The target is a DUF6894 domain-containing protein from Mesorhizobium alhagi. Its binding site spans a helix, neighbouring strands and an acidic loop, and the binder is a nanobody.

Target sequence: MGQRRFGAMAKYYFDVRDNDVVYPDEDGMEQSSLANVRAEAIQTLAEYVRSTLRDETRHTLRVDVHDEDSRPVLHAVMVFEVEISGPAASGYSQ

Starting nanobody: QVQLVESGGGLVQAGGSLRLSCAASGSISFILLEGWYRQAPGKQRELVAAINLRDDIDYADSVKGRFTLSRDNAKNTVYLQMNSLKPEDTAVYYCNVRRRRDYWGQGTQVTVSS

Computed backbone of the complex, before any changes:
Amino acid sequence: MGQRRFGAMAKYYFDVRDNDVVYPDEDGMEQSSLANVRAEAIQTLAEYVRSTLRDETRHTLRVDVHDEDSRPVLHAVMVFEVEISGPAASGYSQ
Amino acid sequence: QVQLVESGGGLVQAGGSLRLSCAASGSISFILLEGWYRQAPGKQRELVAAINLRDDIDYADSVKGRFTLSRDNAKNTVYLQMNSLKPEDTAVYYCNVRRRRDYWGQGTQVTVSS
Repeated sequence: MGQRRFGAMAKYYFDVRDNDVVYPDEDGMEQSSLANVRAEAIQTLAEYVRSTLRDETRHTLRVDVHDEDSRPVLHAVMVFEVEISGPAASGYSQ
Repeated sequence: QVQLVESGGGLVQAGGSLRLSCAASGSISFILLEGWYRQAPGKQRELVAAINLRDDIDYADSVKGRFTLSRDNAKNTVYLQMNSLKPEDTAVYYCNVRRRRDYWGQGTQVTVSS
């Protein structure tokens, strides 16, 4: 039987890496379950892509989640790439 | 968890200038986007200008060349310099910060008279 506190929130930190650039989470976010932590990690990467990526380079994105005691909880990885193909690539050069 | 303090709105004649400010405080690490939206009566809120974590700036086509967004990271403040104002720019201007979701200021009225 699980022995987690009922209704208790715990604080988690979502550190993002974009290739060799690291964005530490200094503020954290309270979550009530591991399922919610996983959902938030996924949303963090998706929102990063939507809000910040503008180029065609390959991005290996990673979020590492740790708790208040700096213990690892989970991580997620996403590879993002946009490639221009065919006439659009050639026409731009000419 | 994010507090936004807006200032700088008001009444100005067409052709004039205004500078809007938005200071962010609270849980402000990992801000993905920050900038300004506007909403005229009966219309949808629209992007005016935003700067992302990688320093890319997007402007609405209607304001390019007239408005300039800038950011002072030491003060956690973004500024919108609005030049060559037109009556069409009349709206409530909202500061926006996106951390993992959007936070909005209360809005500041900009009125451009002809």

Numbering runs sequentially along each chain, without an antibody scheme. All structures and outcomes here are model predictions, untested by experiment. Each step makes its swaps in the best design so far and is compared with it.

## Step 1

Q: How does R54Y/D56S/R98S alter the way the binder recognises the target?

A: Predicted recognition worsens sharply. Beforehand, binder Arg54 and Asp56 in CDR2 meet target Asp18 and Arg54 respectively, while Arg98 in CDR3 pairs with target Glu47. The variant has no reliable placement, so lost charge pairing is only a plausible cause.

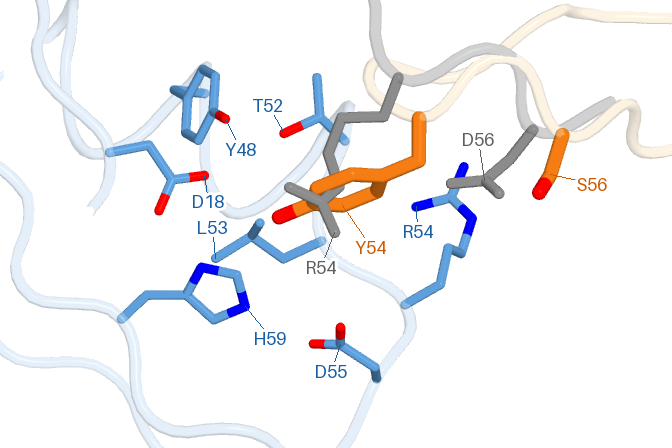
R54Y/D56S overlaid on the earlier pose near target Asp18, Arg54 and Asp55, with old side chains gray, new ones orange and target residues blue. Dashes in these pictures mark polar contacts in a single prediction; the description keeps to bonds found in a majority of the models.

## Step 2

Q: Does S29E/D58P confer improved recognition?

A: No, predicted recognition falls steeply. Binder Ser29 in CDR1 normally hydrogen-bonds to the target's Glu26 and Asp27, and Asp58 in CDR2 pairs with target Arg54. No dependable pose emerges, though glutamate might be repelled by that acidic loop.

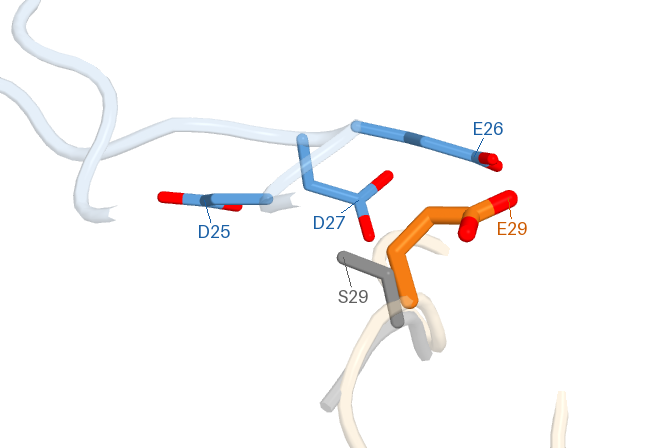
S29E overlaid on the earlier pose beside target Asp25, Glu26 and Asp27.

## Step 3

Q: How does F30R/L33I look for binding?

A: Very poor, with predicted binding far weaker. In CDR1, Phe30 originally nestles against target Val16, Tyr23, Thr44 and Tyr48, and Leu33 against target Ser51. The variant's position is uncertain, but this largely hydrophobic patch may resist a charge.

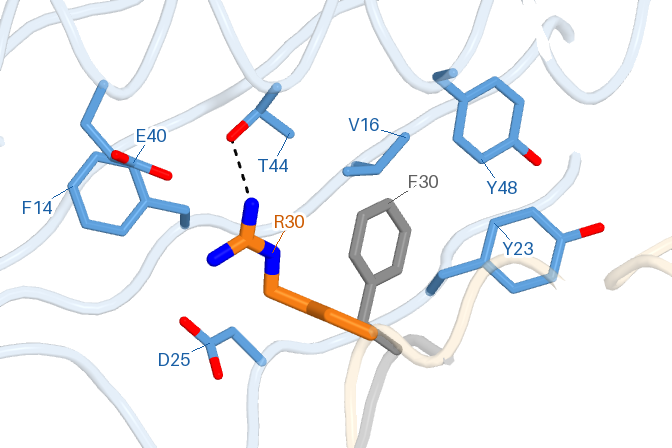
F30R near target Val16, Tyr23, Thr44 and Tyr48.

## Step 4

Q: Should L32I/L53Y go into affinity maturation?

A: No; it is predicted to undermine binding. Binder Tyr53 gains a hydrogen bond to target Asp18, but Ile32 and Asn52 both lose touch with target Thr52. That loosening along the helix may outweigh the gain.

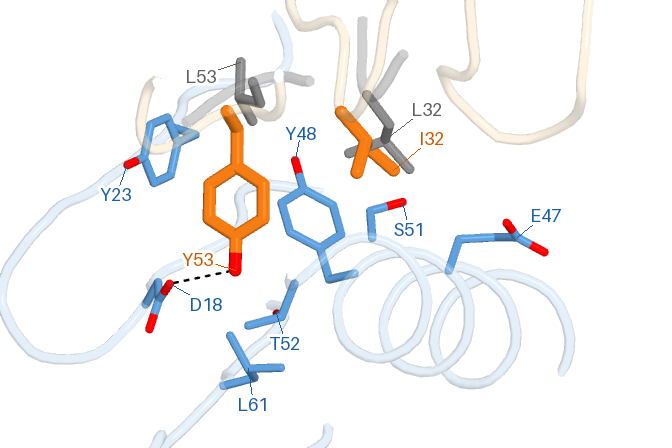
L32I/L53Y near target Asp18, Tyr23, Tyr48 and Thr52.

## Step 5

Q: Can F30Y/N52Y be regarded as beneficial for engaging the target?

A: No, it is predicted to be detrimental. Binder Tyr30 keeps target Val16 and Tyr23 but leaves Thr44 and Tyr48. Binder Tyr52 merely grazes the target, giving up asparagine's hydrogen bond to the Thr52 backbone. Either swap could be responsible.

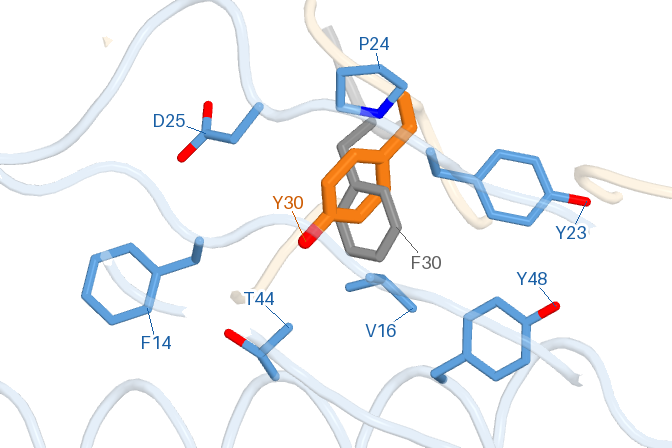
F30Y near target Val16, Tyr23, Thr44 and Tyr48.

## Step 6

Q: How does I28T/F30L alter recognition?

A: Predicted recognition improves, and both swaps are carried forward. Binder Thr28 preserves the backbone hydrogen bond to target Asp27. Leu30 keeps target Val16 and Tyr23 while trading Thr44 and Tyr48 for Pro24 and Asp25. Leucine may fit better beside the loop, though its effect is not isolated.

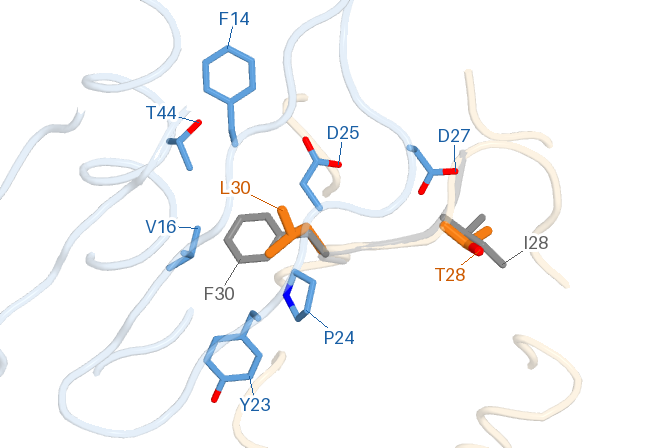
I28T/F30L near target Val16, Tyr23, Pro24, Asp25 and Asp27.

## Step 7

Q: Does L32F/L33R/R54K confer improved recognition?

A: Yes, predicted recognition improves, and all three swaps stay. Binder Phe32 leaves target Ser51 and reaches Val16 and Thr44, plausibly filling space that Phe30 once occupied. Arg33 rests on target Ser51, despite the like charge of target Arg54 nearby. Lys54 retains the salt bridge to target Asp18 but not to Asp55. The credit cannot be divided.

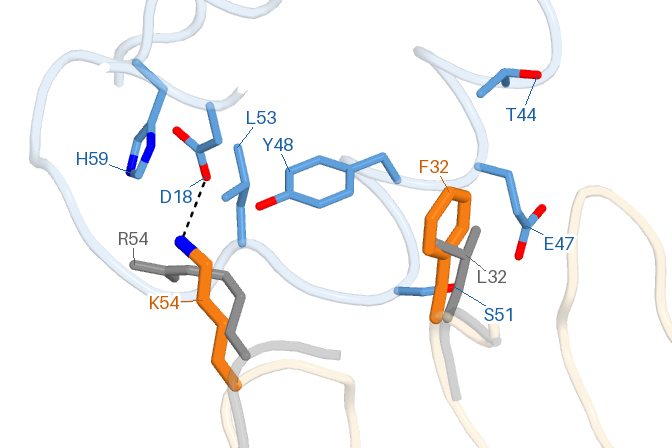
L32F/R54K near target Asp18, Thr44, Glu47 and Tyr48.

## Step 8

Q: How does S29G/D58N look for binding?

A: Poor; predicted binding deteriorates greatly. Binder Gly29 exchanges serine's bonds to target Glu26 and Asp27 for a backbone bond to Gly28, and Asn58 loses the salt bridge to target Arg54. The pose shifts, suggesting that an anchor has gone.

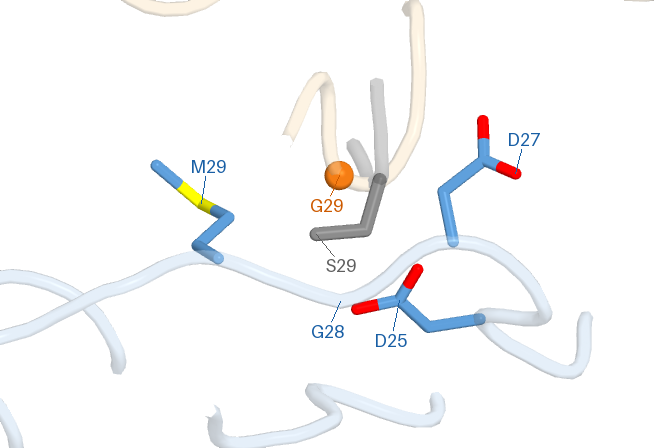
S29G near target Asp27 and Gly28, with the old binder overlaid on the new pose.

## Step 9

Q: Should S29K/N52H go into affinity maturation?

A: No; it is expected to weaken binding severely. Binder His52 hydrogen-bonds to target Ser51 and Arg54, but Lys29 lacks serine's side-chain bonds, and Leu30 slips off target Val16, Pro24 and Asp25. Positive charge seems no substitute for a close fit to the loop.

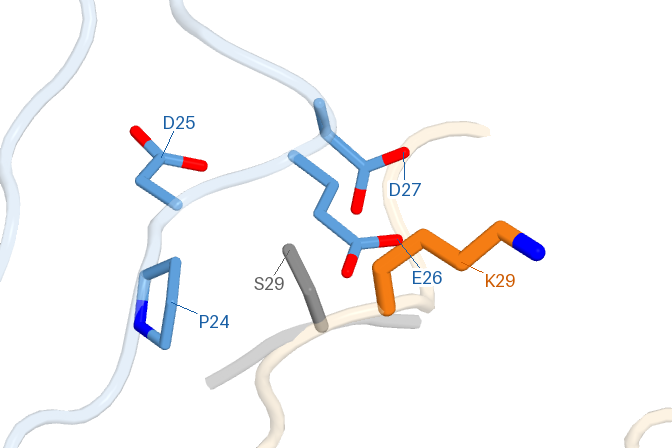
S29K beside target Pro24, Asp25, Glu26 and Asp27.

## Step 10

Q: Can S29G/D58K be regarded as beneficial?

A: No, the predicted harm is large. Binder Gly29 again bonds only to the backbone of target Gly28. Lys58 finds no lasting partner, and may be repelled by target Arg54, which aspartate attracted.

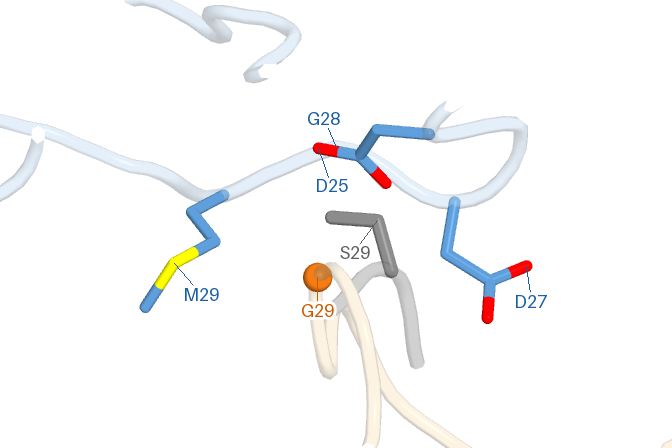
S29G near target Asp25, Asp27 and Gly28, with the old binder overlaid on the new pose.

## Step 11

Q: How does G26N/S29N/F32N alter recognition?

A: Predicted recognition becomes much worse. Binder position 26 contributes little before or after. Asn29 bonds to the target loop's backbone but lets go of Asp27. Asn32 bonds to target Thr52 yet abandons Val16, Thr44 and Tyr48, probably a poor trade for aromatic packing.

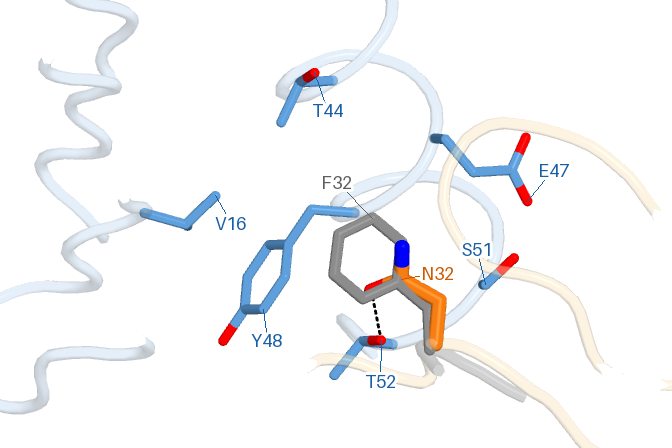
F32N near target Val16, Thr44, Tyr48 and Thr52.

## Step 12

Q: Does L30V/R98P confer improved recognition?

A: No, predicted recognition drops heavily. Binder Val30, shorter than leucine, reaches only target Asp25. Pro98 loses contact with target Glu47 and Arg50, and binder Arg99 switches from target Asp25 and Asp27 to Glu47, suggesting that proline reshapes CDR3.

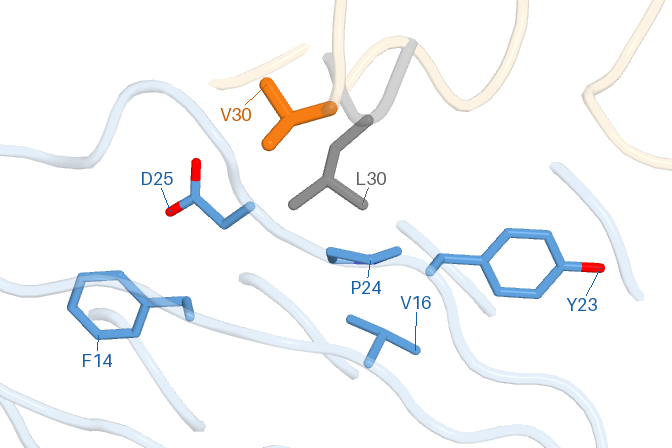
L30V near target Val16, Tyr23, Pro24 and Asp25.

## Step 13

Q: How does F32T/R98K look for binding?

A: Poor, as predicted binding declines. Binder Thr32 keeps target Tyr48 and bonds to Ser51, but no longer covers Val16, Thr44 or Glu47. Lys98 touches target Glu47 but not Arg50. Reduced packing is a likely cost.

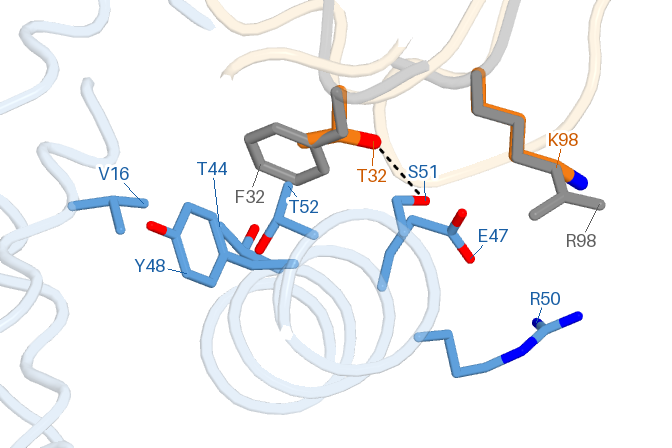
F32T/R98K near target Glu47, Tyr48, Arg50 and Ser51.

## Step 14

Q: Should S29Y/D58Y go into affinity maturation?

A: No; predicted binding suffers greatly. The pose moves, with binder Tyr29 leaving target Glu26 and Asp27 for Phe14, Tyr23 and Asp25, perhaps because its ring cannot fit serine's place. Tyr58 loses the pairing with target Arg54.

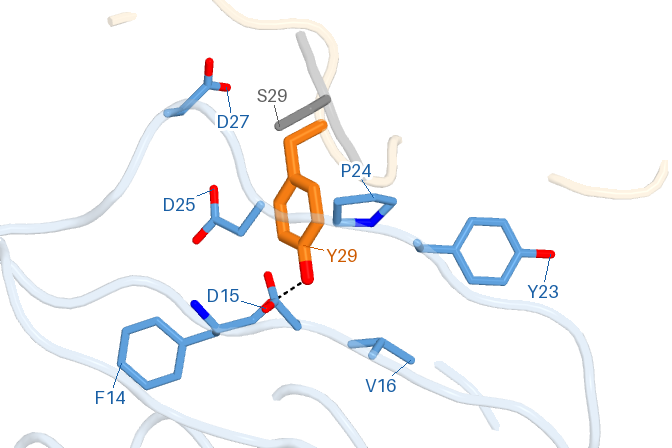
S29Y near target Phe14, Tyr23, Asp25 and Asp27.

## Step 15

Q: Can S29V/F32A be regarded as beneficial?

A: No, it is predicted to be highly detrimental. The swaps remove the hydroxyl that bonds to the target's loop and the ring that lies against its helix. Either could matter, but no trustworthy pose is available to tell.

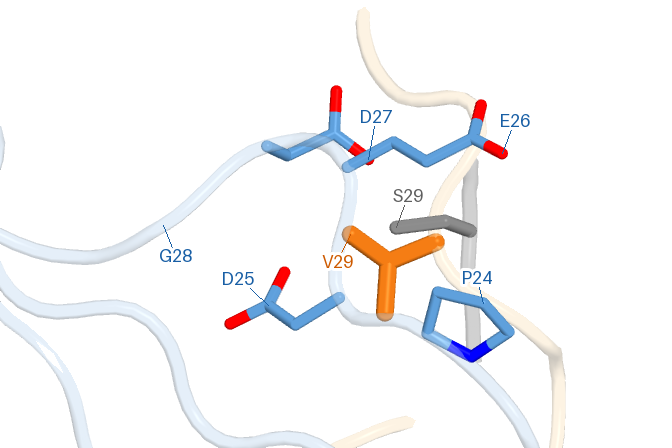
S29V overlaid on the earlier pose beside target Asp25, Glu26 and Asp27.

## Step 16

Q: How does E34M/L53I alter recognition?

A: Predicted recognition improves, so both swaps are kept. Binder Ile53 leans on target Tyr23 as leucine did, and neither Glu34 nor Met34, in CDR1, holds a steady target contact. The contacts do not explain the gain.

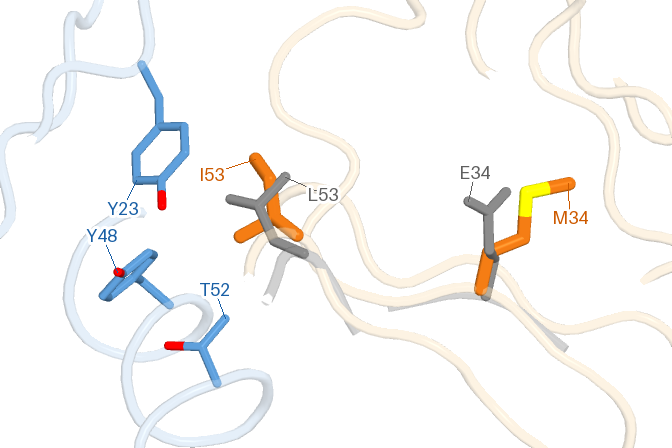
E34M/L53I with target Tyr23, Tyr48 and Thr52.

## Step 17

Q: Does R33S/K54Y confer improved recognition?

A: No, predicted recognition is far worse. Binder Ser33 only brushes target Ser51, where arginine rested. Tyr54 hydrogen-bonds to target Asp18 and Tyr48 but gives up the salt bridge. Together with step 1, this suggests that Asp18 prefers a positive partner.

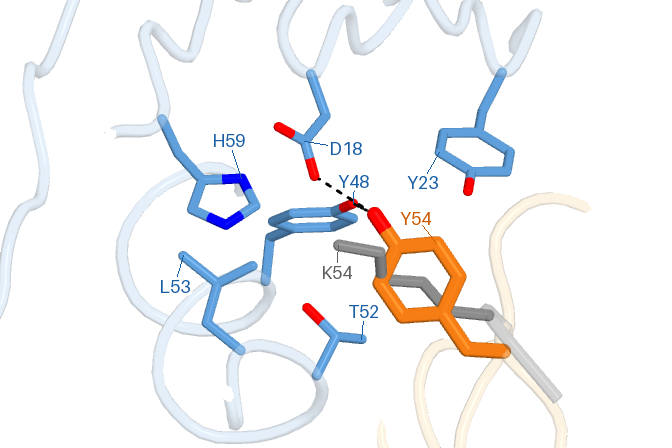
K54Y near target Asp18, Tyr48 and Thr52.

## What the target wants

The best design overall comes from step 16 and carries I28T/F30L/L32F/L33R/E34M/L53I/R54K. It is predicted to bind far better than the start, with a confidently modelled interface.

Final nanobody: QVQLVESGGGLVQAGGSLRLSCAASGSTSLIFRMGWYRQAPGKQRELVAAINIKDDIDYADSVKGRFTLSRDNAKNTVYLQMNSLKPEDTAVYYCNVRRRRDYWGQGTQVTVSS

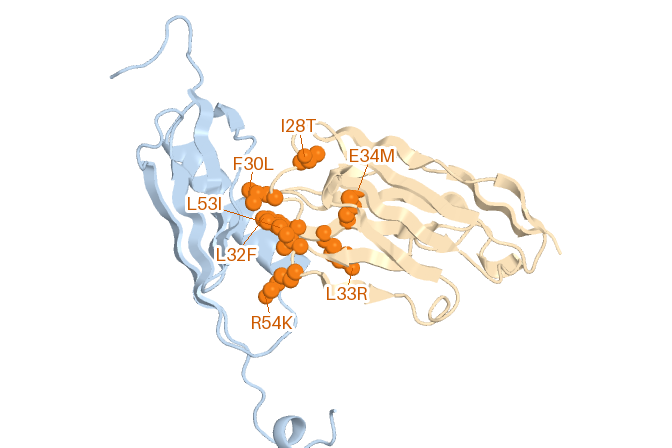
The final complex, with the target pale blue, the binder pale orange and side chains changed from the start as orange spheres.

Because swaps always come in groups, preferences at single positions are inferences. In CDR1, the predictions favor Ser29, whose small hydroxyl side chain bonds to the target's acidic loop; every variant replacing it fares much worse. They also favor hydrophobic Leu30 against target Val16 and Tyr23, and aromatic Phe32 across Val16, Thr44, Glu47 and Tyr48.

In CDR2, they favor compact Asn52 beside target Thr52, aliphatic Ile53 on Tyr23, a positive residue at 54 facing Asp18, and aspartates at 56 and 58 facing target Arg54. In CDR3, binder Arg98 lies against the helix, while Arg99, Arg100 and Arg101, never varied, pair with the acidic patch of target Asp25, Asp27 and Glu40.

The predictions argue against arginine, tyrosine or valine at binder position 30, small or polar residues at 32, tyrosine at 52 to 54, and giving up the charge at 58 or 98.